Reading an antibody interface on a PTS EIIB domain

The surface this antibody Fv covers is a patchwork of loops, strands and parts of helices on a PTS EIIB type-1 domain-containing protein from Bacillota. All structures and binding outcomes here are computed predictions, not measurements.

Target sequence: MAYKELARKIVENVGGKENVRSVVHCITRLRFKLKDEGKANTEVLKNMDGVVTVMKSGGQYQVVIGNHVPDVFEAVVKEGGFETSTSQSPEDDSNDSDQSLLSRAIDTI

Starting Fv: VH: QVQLVQSGAEVKKPGASVKVSCKAFGYTSPYALIHWVRQAPGQGLEWVGWIMPLDGTAKYAQKFQGRVTMTRDTSISTAYMELSRLRSDDTAVYYCARQEFNRTEGGEEVWGQGTMVTVSS VL: DIQMTQSPSSVSASVGDRVTIACRASQDISKYLNWYQQRPGKAPQLLIYAASNLESGVPSRFSGSGSGTDFTLTINSLQPEDFATYYCQQESLGLLTFGGGTKLEIK

Here is the predicted structure of the unmutated complex.
Amino acid sequence: MAYKELARKIVENVGGKENVRSVVHCITRLRFKLKDEGKANTEVLKNMDGVVTVMKSGGQYQVVIGNHVPDVFEAVVKEGGFETSTSQSPEDDSNDSDQSLLSRAIDTI
Amino acid sequence: QVQLVQSGAEVKKPGASVKVSCKAFGYTSPYALIHWVRQAPGQGLEWVGWIMPLDGTAKYAQKFQGRVTMTRDTSISTAYMELSRLRSDDTAVYYCARQEFNRTEGGEEVWGQGTMVTVSS
Amino acid sequence: DIQMTQSPSSVSASVGDRVTIACRASQDISKYLNWYQQRPGKAPQLLIYAASNLESGVPSRFSGSGSGTDFTLTINSLQPEDFATYYCQQESLGLLTFGGGTKLEIK
């Protein structure tokens, strides 16, 4: 597993596997829903080799990885022992704003 | 099209610092990294680091940690690389390159023309 | 840092020849290896990304292969414009490392 160490460090620094409600990915980002974002070590993640930056948007804690995010996601799922992978179609890592009314409506339902 | 234009050649003495600029022209996505890569005369390419202009986050190759600082001024679309405590083996052409990280395929990479930095007594 | 070892450091060849350049990573980088061509006095240009994908506008005589730690660039039927220096470059952890380069010279 090429990304085992990176995945371990990501899971640790989002507050541990117990702090993760869900994780999915898009084209370049891991998208976490965390139980308590205060447990995440954002500055550690931003300075980590293999992490571009961290963004908080749309109720998600987003760890920006780059084009190799599918392989990192698989390693994160394995490392955290998260249930069945729920990859979404990653067609829009484009600058979807947090103001997408459709996305918010789906979340509410 | 994006173009990157770098500042002009510099001649420095050992122990000094140099600050090279890299200005972007044309429309650019905010989701990009500006890399700095150097090449000593007759030698290979060496990655110095990158900066993310959106939030100012920078990463440096371990060799340059403690001597390099990358900054940007988003109001003028310009990235900077400052290298301190110069020595003769820092003599090189310094390139900036823009890599868009929010892309789906390769091919969105643009290089500046290079800046010659000469360090001599 | 991930180290990239490129071989050979130079090769002499004739127009029409087939050339193979090797690149080895110090650890598993999956497929996240790029190849660059640099002509004298010019900035590098991306040829191949993710080990085997040709950049737009790159002739099909160029090909890349490999994954993990061992990678190869192949140029079939060399043309005069192919005499340049070639670099491999990894980006698997968002930190970049170049190989030492291979200078391809006309025999």

Numbering is sequential along each chain. Each mutant is made from, and compared with, the incumbent, the best design so far.

Would a mutant with heavy-chain K59→E and light-chain D28→R lose grip on the target? K59 hydrogen-bonds to the backbone of target K46, M48 and V51 and rests on N47; D28 touches target A2.

Result: Yes, its predicted grip loosens greatly, and no reliable pose emerges. Glutamate cannot donate lysine's hydrogen bonds, a plausible cause, though either charge reversal could be responsible.

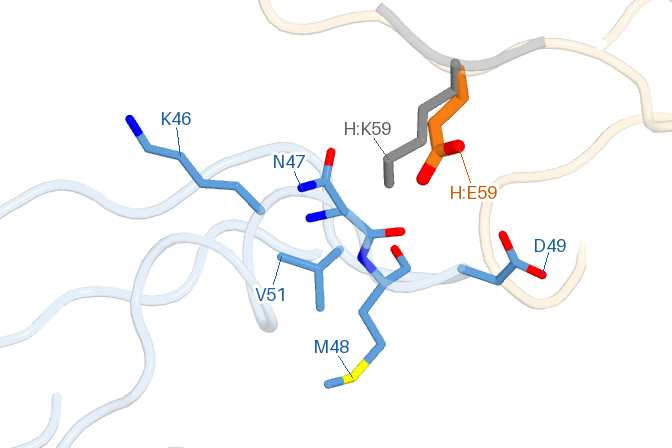
Heavy-chain K59→E overlaid on the earlier pose, with the old side chain gray, the new one orange, and target K46, N47, M48, D49 and V51 blue. In every panel, a dashed line is a polar contact in that particular model; only those that persist from model to model count as bonds in the text.

How does light-chain S92→L alter recognition? The serine's backbone hydrogen-bonds to target Y3 and H68.

Result: Predicted recognition improves, and this mutant becomes the incumbent. Leucine lies against target Y3, probably supplying useful nonpolar contact. Neighbouring light-chain L93 gains target L6 and D49, while light-chain S30 loses its bond to target D71.

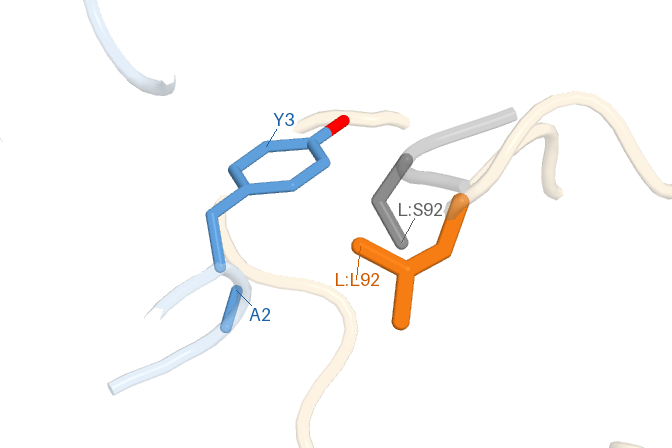
Light-chain S92→L beside target A2 and Y3.

How is binding affected by light-chain D28→S? In the incumbent, this aspartate has no lasting target contact.

Result: Very negatively, in the prediction. No dependable pose is found, and the contacts do not explain why.

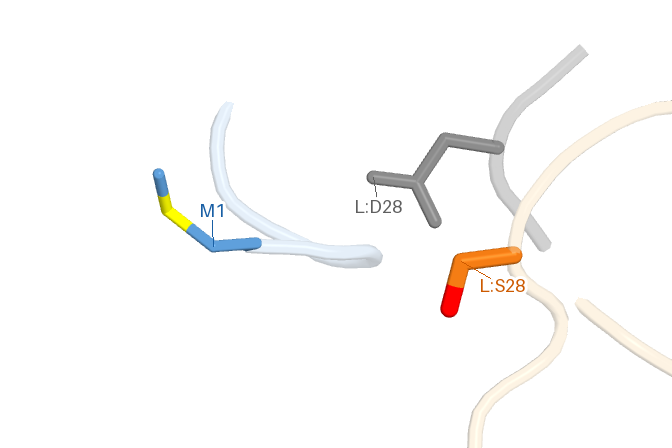
Light-chain D28→S with target M1.

True or false: with heavy-chain L33→R and N102→R, the Fv no longer binds as well as the incumbent? L33 grazes target V52; N102 touches target I27 and bonds through its backbone to N67.

Result: True, it is predicted to bind far less well, with no clear pose. Two long, charged side chains may be hard to accommodate near nonpolar residues.

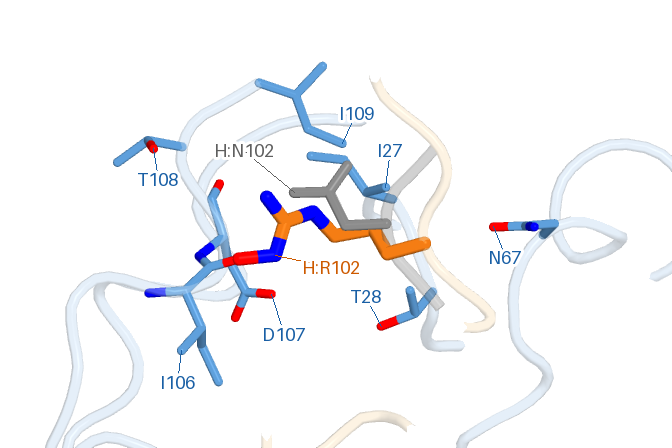
Heavy-chain N102→R with target I27, T28, N67 and I106 to I109.

Do heavy-chain P30→L and W50→M strengthen binding? P30 makes no consistent contact, while W50 leans on target V52.

Result: No, predicted binding stays about the same, and the incumbent stands. Neither new residue holds a contact. The pose shifts and heavy-chain T57 bonds to target T53, perhaps offsetting the lost ring.

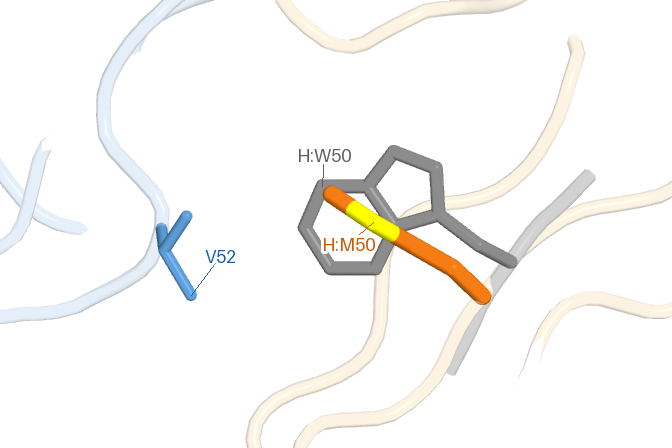
Heavy-chain W50→M with target V52.

Would heavy-chain Y27→M with light-chain L93→N loosen the grip? Y27 has no stable contact. L93 nestles among target Y3, L6, D49 and G50, bonding backbone to backbone with G50.

Result: Yes, the modelled grip loosens sharply, leaving the pose uncertain. Polar asparagine probably replaces leucine's packing poorly, although the heavy-chain mutation may contribute.

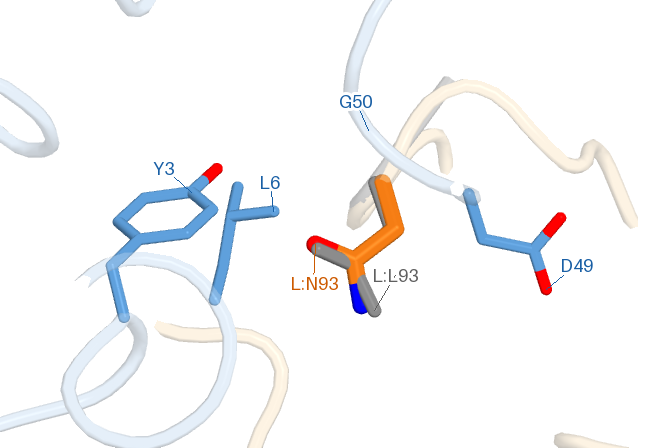
Light-chain L93→N with target Y3, L6, D49 and G50.

How does heavy-chain M52→F alter recognition? This CDR-H2 methionine lies against target V52 and T53.

Result: Predicted recognition improves, giving a new incumbent. The pose shifts, yet phenylalanine touches the same two residues. Its rigid, flat ring may fit this strand better than a flexible chain does.

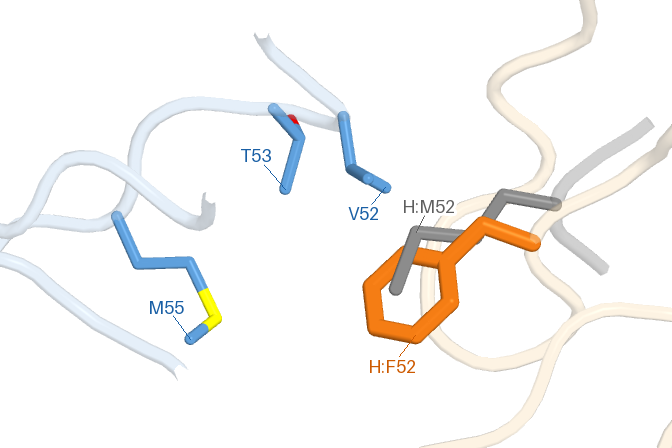
Heavy-chain M52→F with target V52, T53 and M55.

How is binding affected by heavy-chain L54→W and F101→H? L54 touches target M55. F101, in CDR-H3, contacts target T28 and G66, and its backbone bonds to N67.

Result: Negatively, as modelled. Tryptophan keeps target M55, but histidine sits on I27 and T28, giving up G66 and N67. Heavy-chain Y31 also loses target R29, and heavy-chain N102 its bond to target N67. These losses may explain the decline.

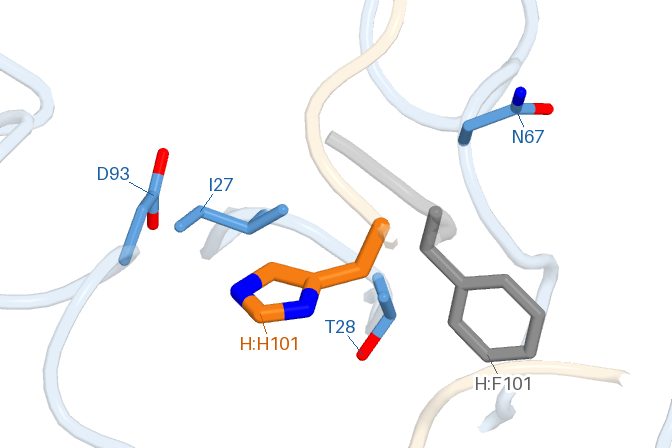
Heavy-chain F101→H with target I27, T28, N67 and D93, the old binder overlaid on the new pose.

True or false: with heavy-chain Y31→W and F101→L, binding falls below the incumbent's? Y31, in CDR-H1, touches and hydrogen-bonds to target R29; F101 meets target T28, G66 and N67.

Result: False; predicted binding is better, and both mutations are kept. Tryptophan spans target R29, M55 and V64, while leucine retains G66 and a backbone bond to N67. The larger ring's reach across the strands may help, but its effect is not isolated.

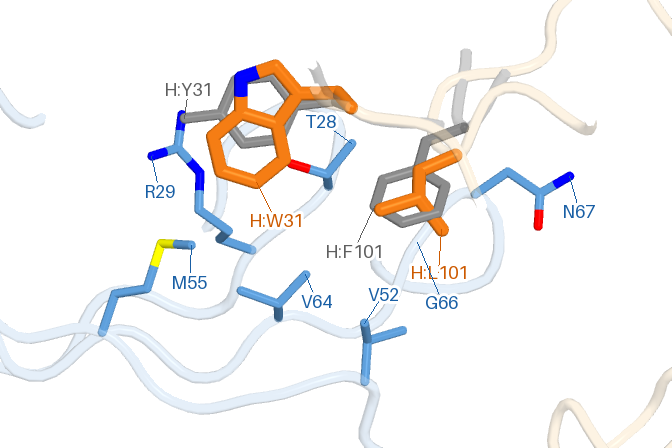
Heavy-chain Y31→W and F101→L with target R29, M55, V64, G66 and N67.

Does heavy-chain L33→S strengthen binding? The leucine only brushes target V52.

Result: No, computed binding gets much weaker. Serine makes no lasting contact, the pose shifts, and heavy-chain L101 loses target G66. So light a touch hardly explains this; leucine may instead support the surrounding binder loops.

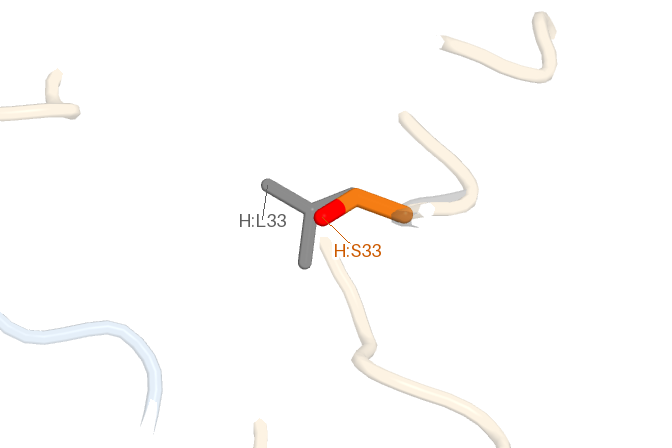
Heavy-chain L33→S, with the old binder overlaid on the new pose.

Would a mutant with heavy-chain W50→Y and E108→K lose grip? W50 rests on target V52, and E108 has no regular target partner.

Result: No, its predicted grip tightens, and it becomes the incumbent. Tyrosine just skims target V51 and V52, the new lysine holds no contact, and heavy-chain K59 gains a bond to the backbone of target K46. A smaller ring or the altered charge could be responsible.

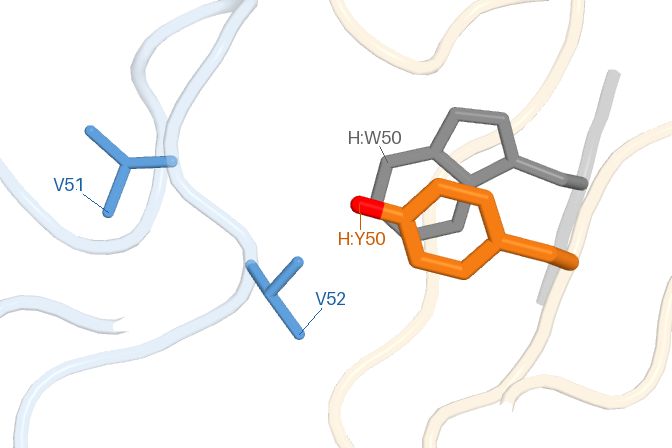
Heavy-chain W50→Y with target V51 and V52.

How do heavy-chain L33→I and D55→Y alter recognition? L33 grazes target V52, while D55 touches and hydrogen-bonds to target T53.

Result: Predicted recognition worsens. Isoleucine still grazes target V52, and tyrosine covers T53 and M55 without the hydrogen bond. Heavy-chain W31 also loses target M55. The new packing may not repay these losses, though isoleucine's different branching could matter too.

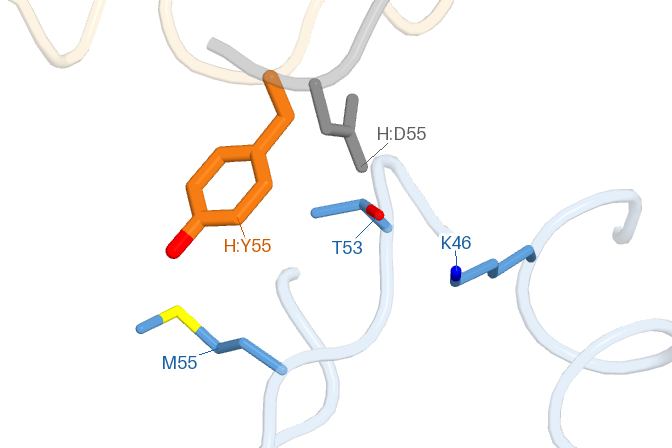
Heavy-chain D55→Y with target K46, T53 and M55.

True or false: with heavy-chain W31→R and N102→L, the Fv no longer matches the incumbent? W31 covers target R29, M55 and V64; N102 touches target I27.

Result: True, it is expected to bind far less well. Leucine keeps target I27, but arginine leaves all three strand residues for target D93. Losing that aromatic cover is the likelier cause.

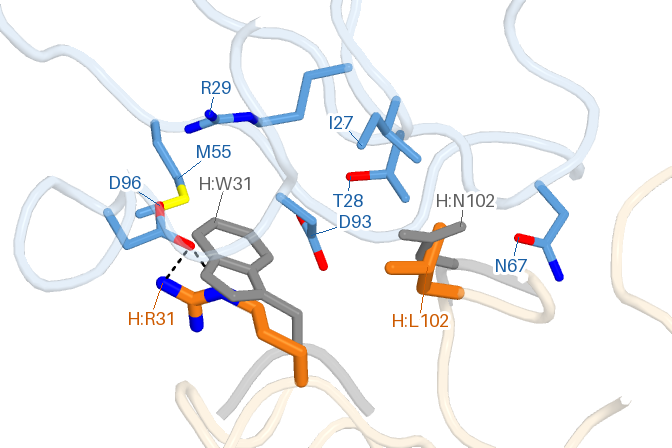
Heavy-chain W31→R and N102→L with target I27, R29, M55, N67 and D93.

Does heavy-chain W31→F strengthen binding? Again, the tryptophan lies across target R29, M55 and V64.

Result: No, predicted binding stays about the same, so tryptophan remains. Phenylalanine keeps target R29 and M55 but not V64, suggesting that a ring over the first two is enough.

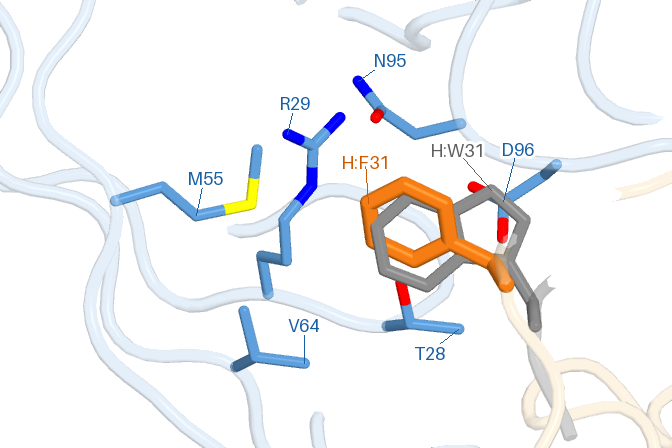
Heavy-chain W31→F with target R29, M55 and V64.

Would heavy-chain Y50→E with light-chain Y32→V loosen the grip? Y50 skims target V51 and V52. Y32 presses on target Y3 and H68 and hydrogen-bonds to D71.

Result: Yes, the predicted grip loosens greatly. In a different pose, glutamate forms a salt bridge with target R31 and valine touches target T28. Valine lacks the ring and hydroxyl that probably anchor the earlier pose, though the new charge may also disturb it.

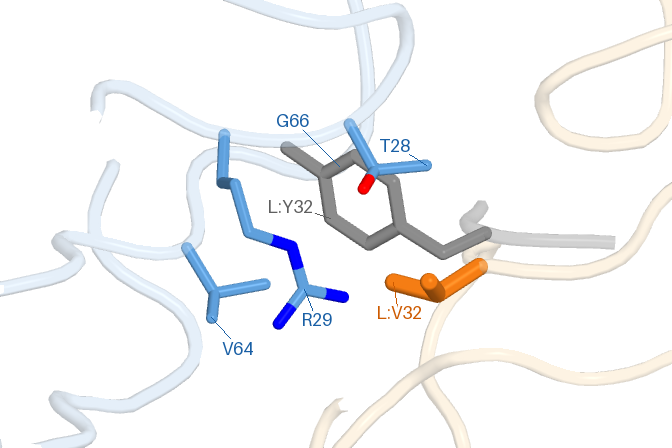
Light-chain Y32→V with target T28, R29, V64 and G66, the old binder overlaid on the new pose.

The best design of the series carries light-chain S92→L and heavy-chain Y31→W, W50→Y, M52→F, F101→L and E108→K. Its predicted binding is far better than the starting Fv's, with a confidently modelled interface.

Final Fv: VH: QVQLVQSGAEVKKPGASVKVSCKAFGYTSPWALIHWVRQAPGQGLEWVGYIFPLDGTAKYAQKFQGRVTMTRDTSISTAYMELSRLRSDDTAVYYCARQELNRTEGGKEVWGQGTMVTVSS VL: DIQMTQSPSSVSASVGDRVTIACRASQDISKYLNWYQQRPGKAPQLLIYAASNLESGVPSRFSGSGSGTDFTLTINSLQPEDFATYYCQQELLGLLTFGGGTKLEIK

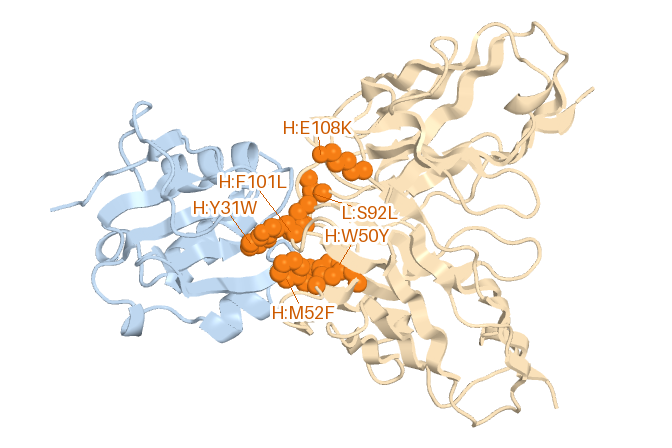
The final complex, target pale blue and binder pale orange, with side chains that differ from the start as orange spheres.

Over the target's strands, the predictions favor aromatic rings at heavy-chain 31, against target R29 and M55, and heavy-chain 52, against target V52 and T53. They favor leucines at light-chain 92 and 93 around target Y3, and, on evidence from paired mutations, a nonpolar heavy-chain 101 near target G66. The polar contacts to preserve appear to be heavy-chain K59 with the target backbone, heavy-chain D55 with target T53, the CDR-H3 backbone with target N67, and light-chain Y32 with target D71.

Paired mutations caution against arginine at heavy-chain 31, 33 or 102 and glutamate at heavy-chain 50 or 59. The predictions also favor keeping heavy-chain L33 and light-chain D28: they make little target contact, yet serine at either position is very costly.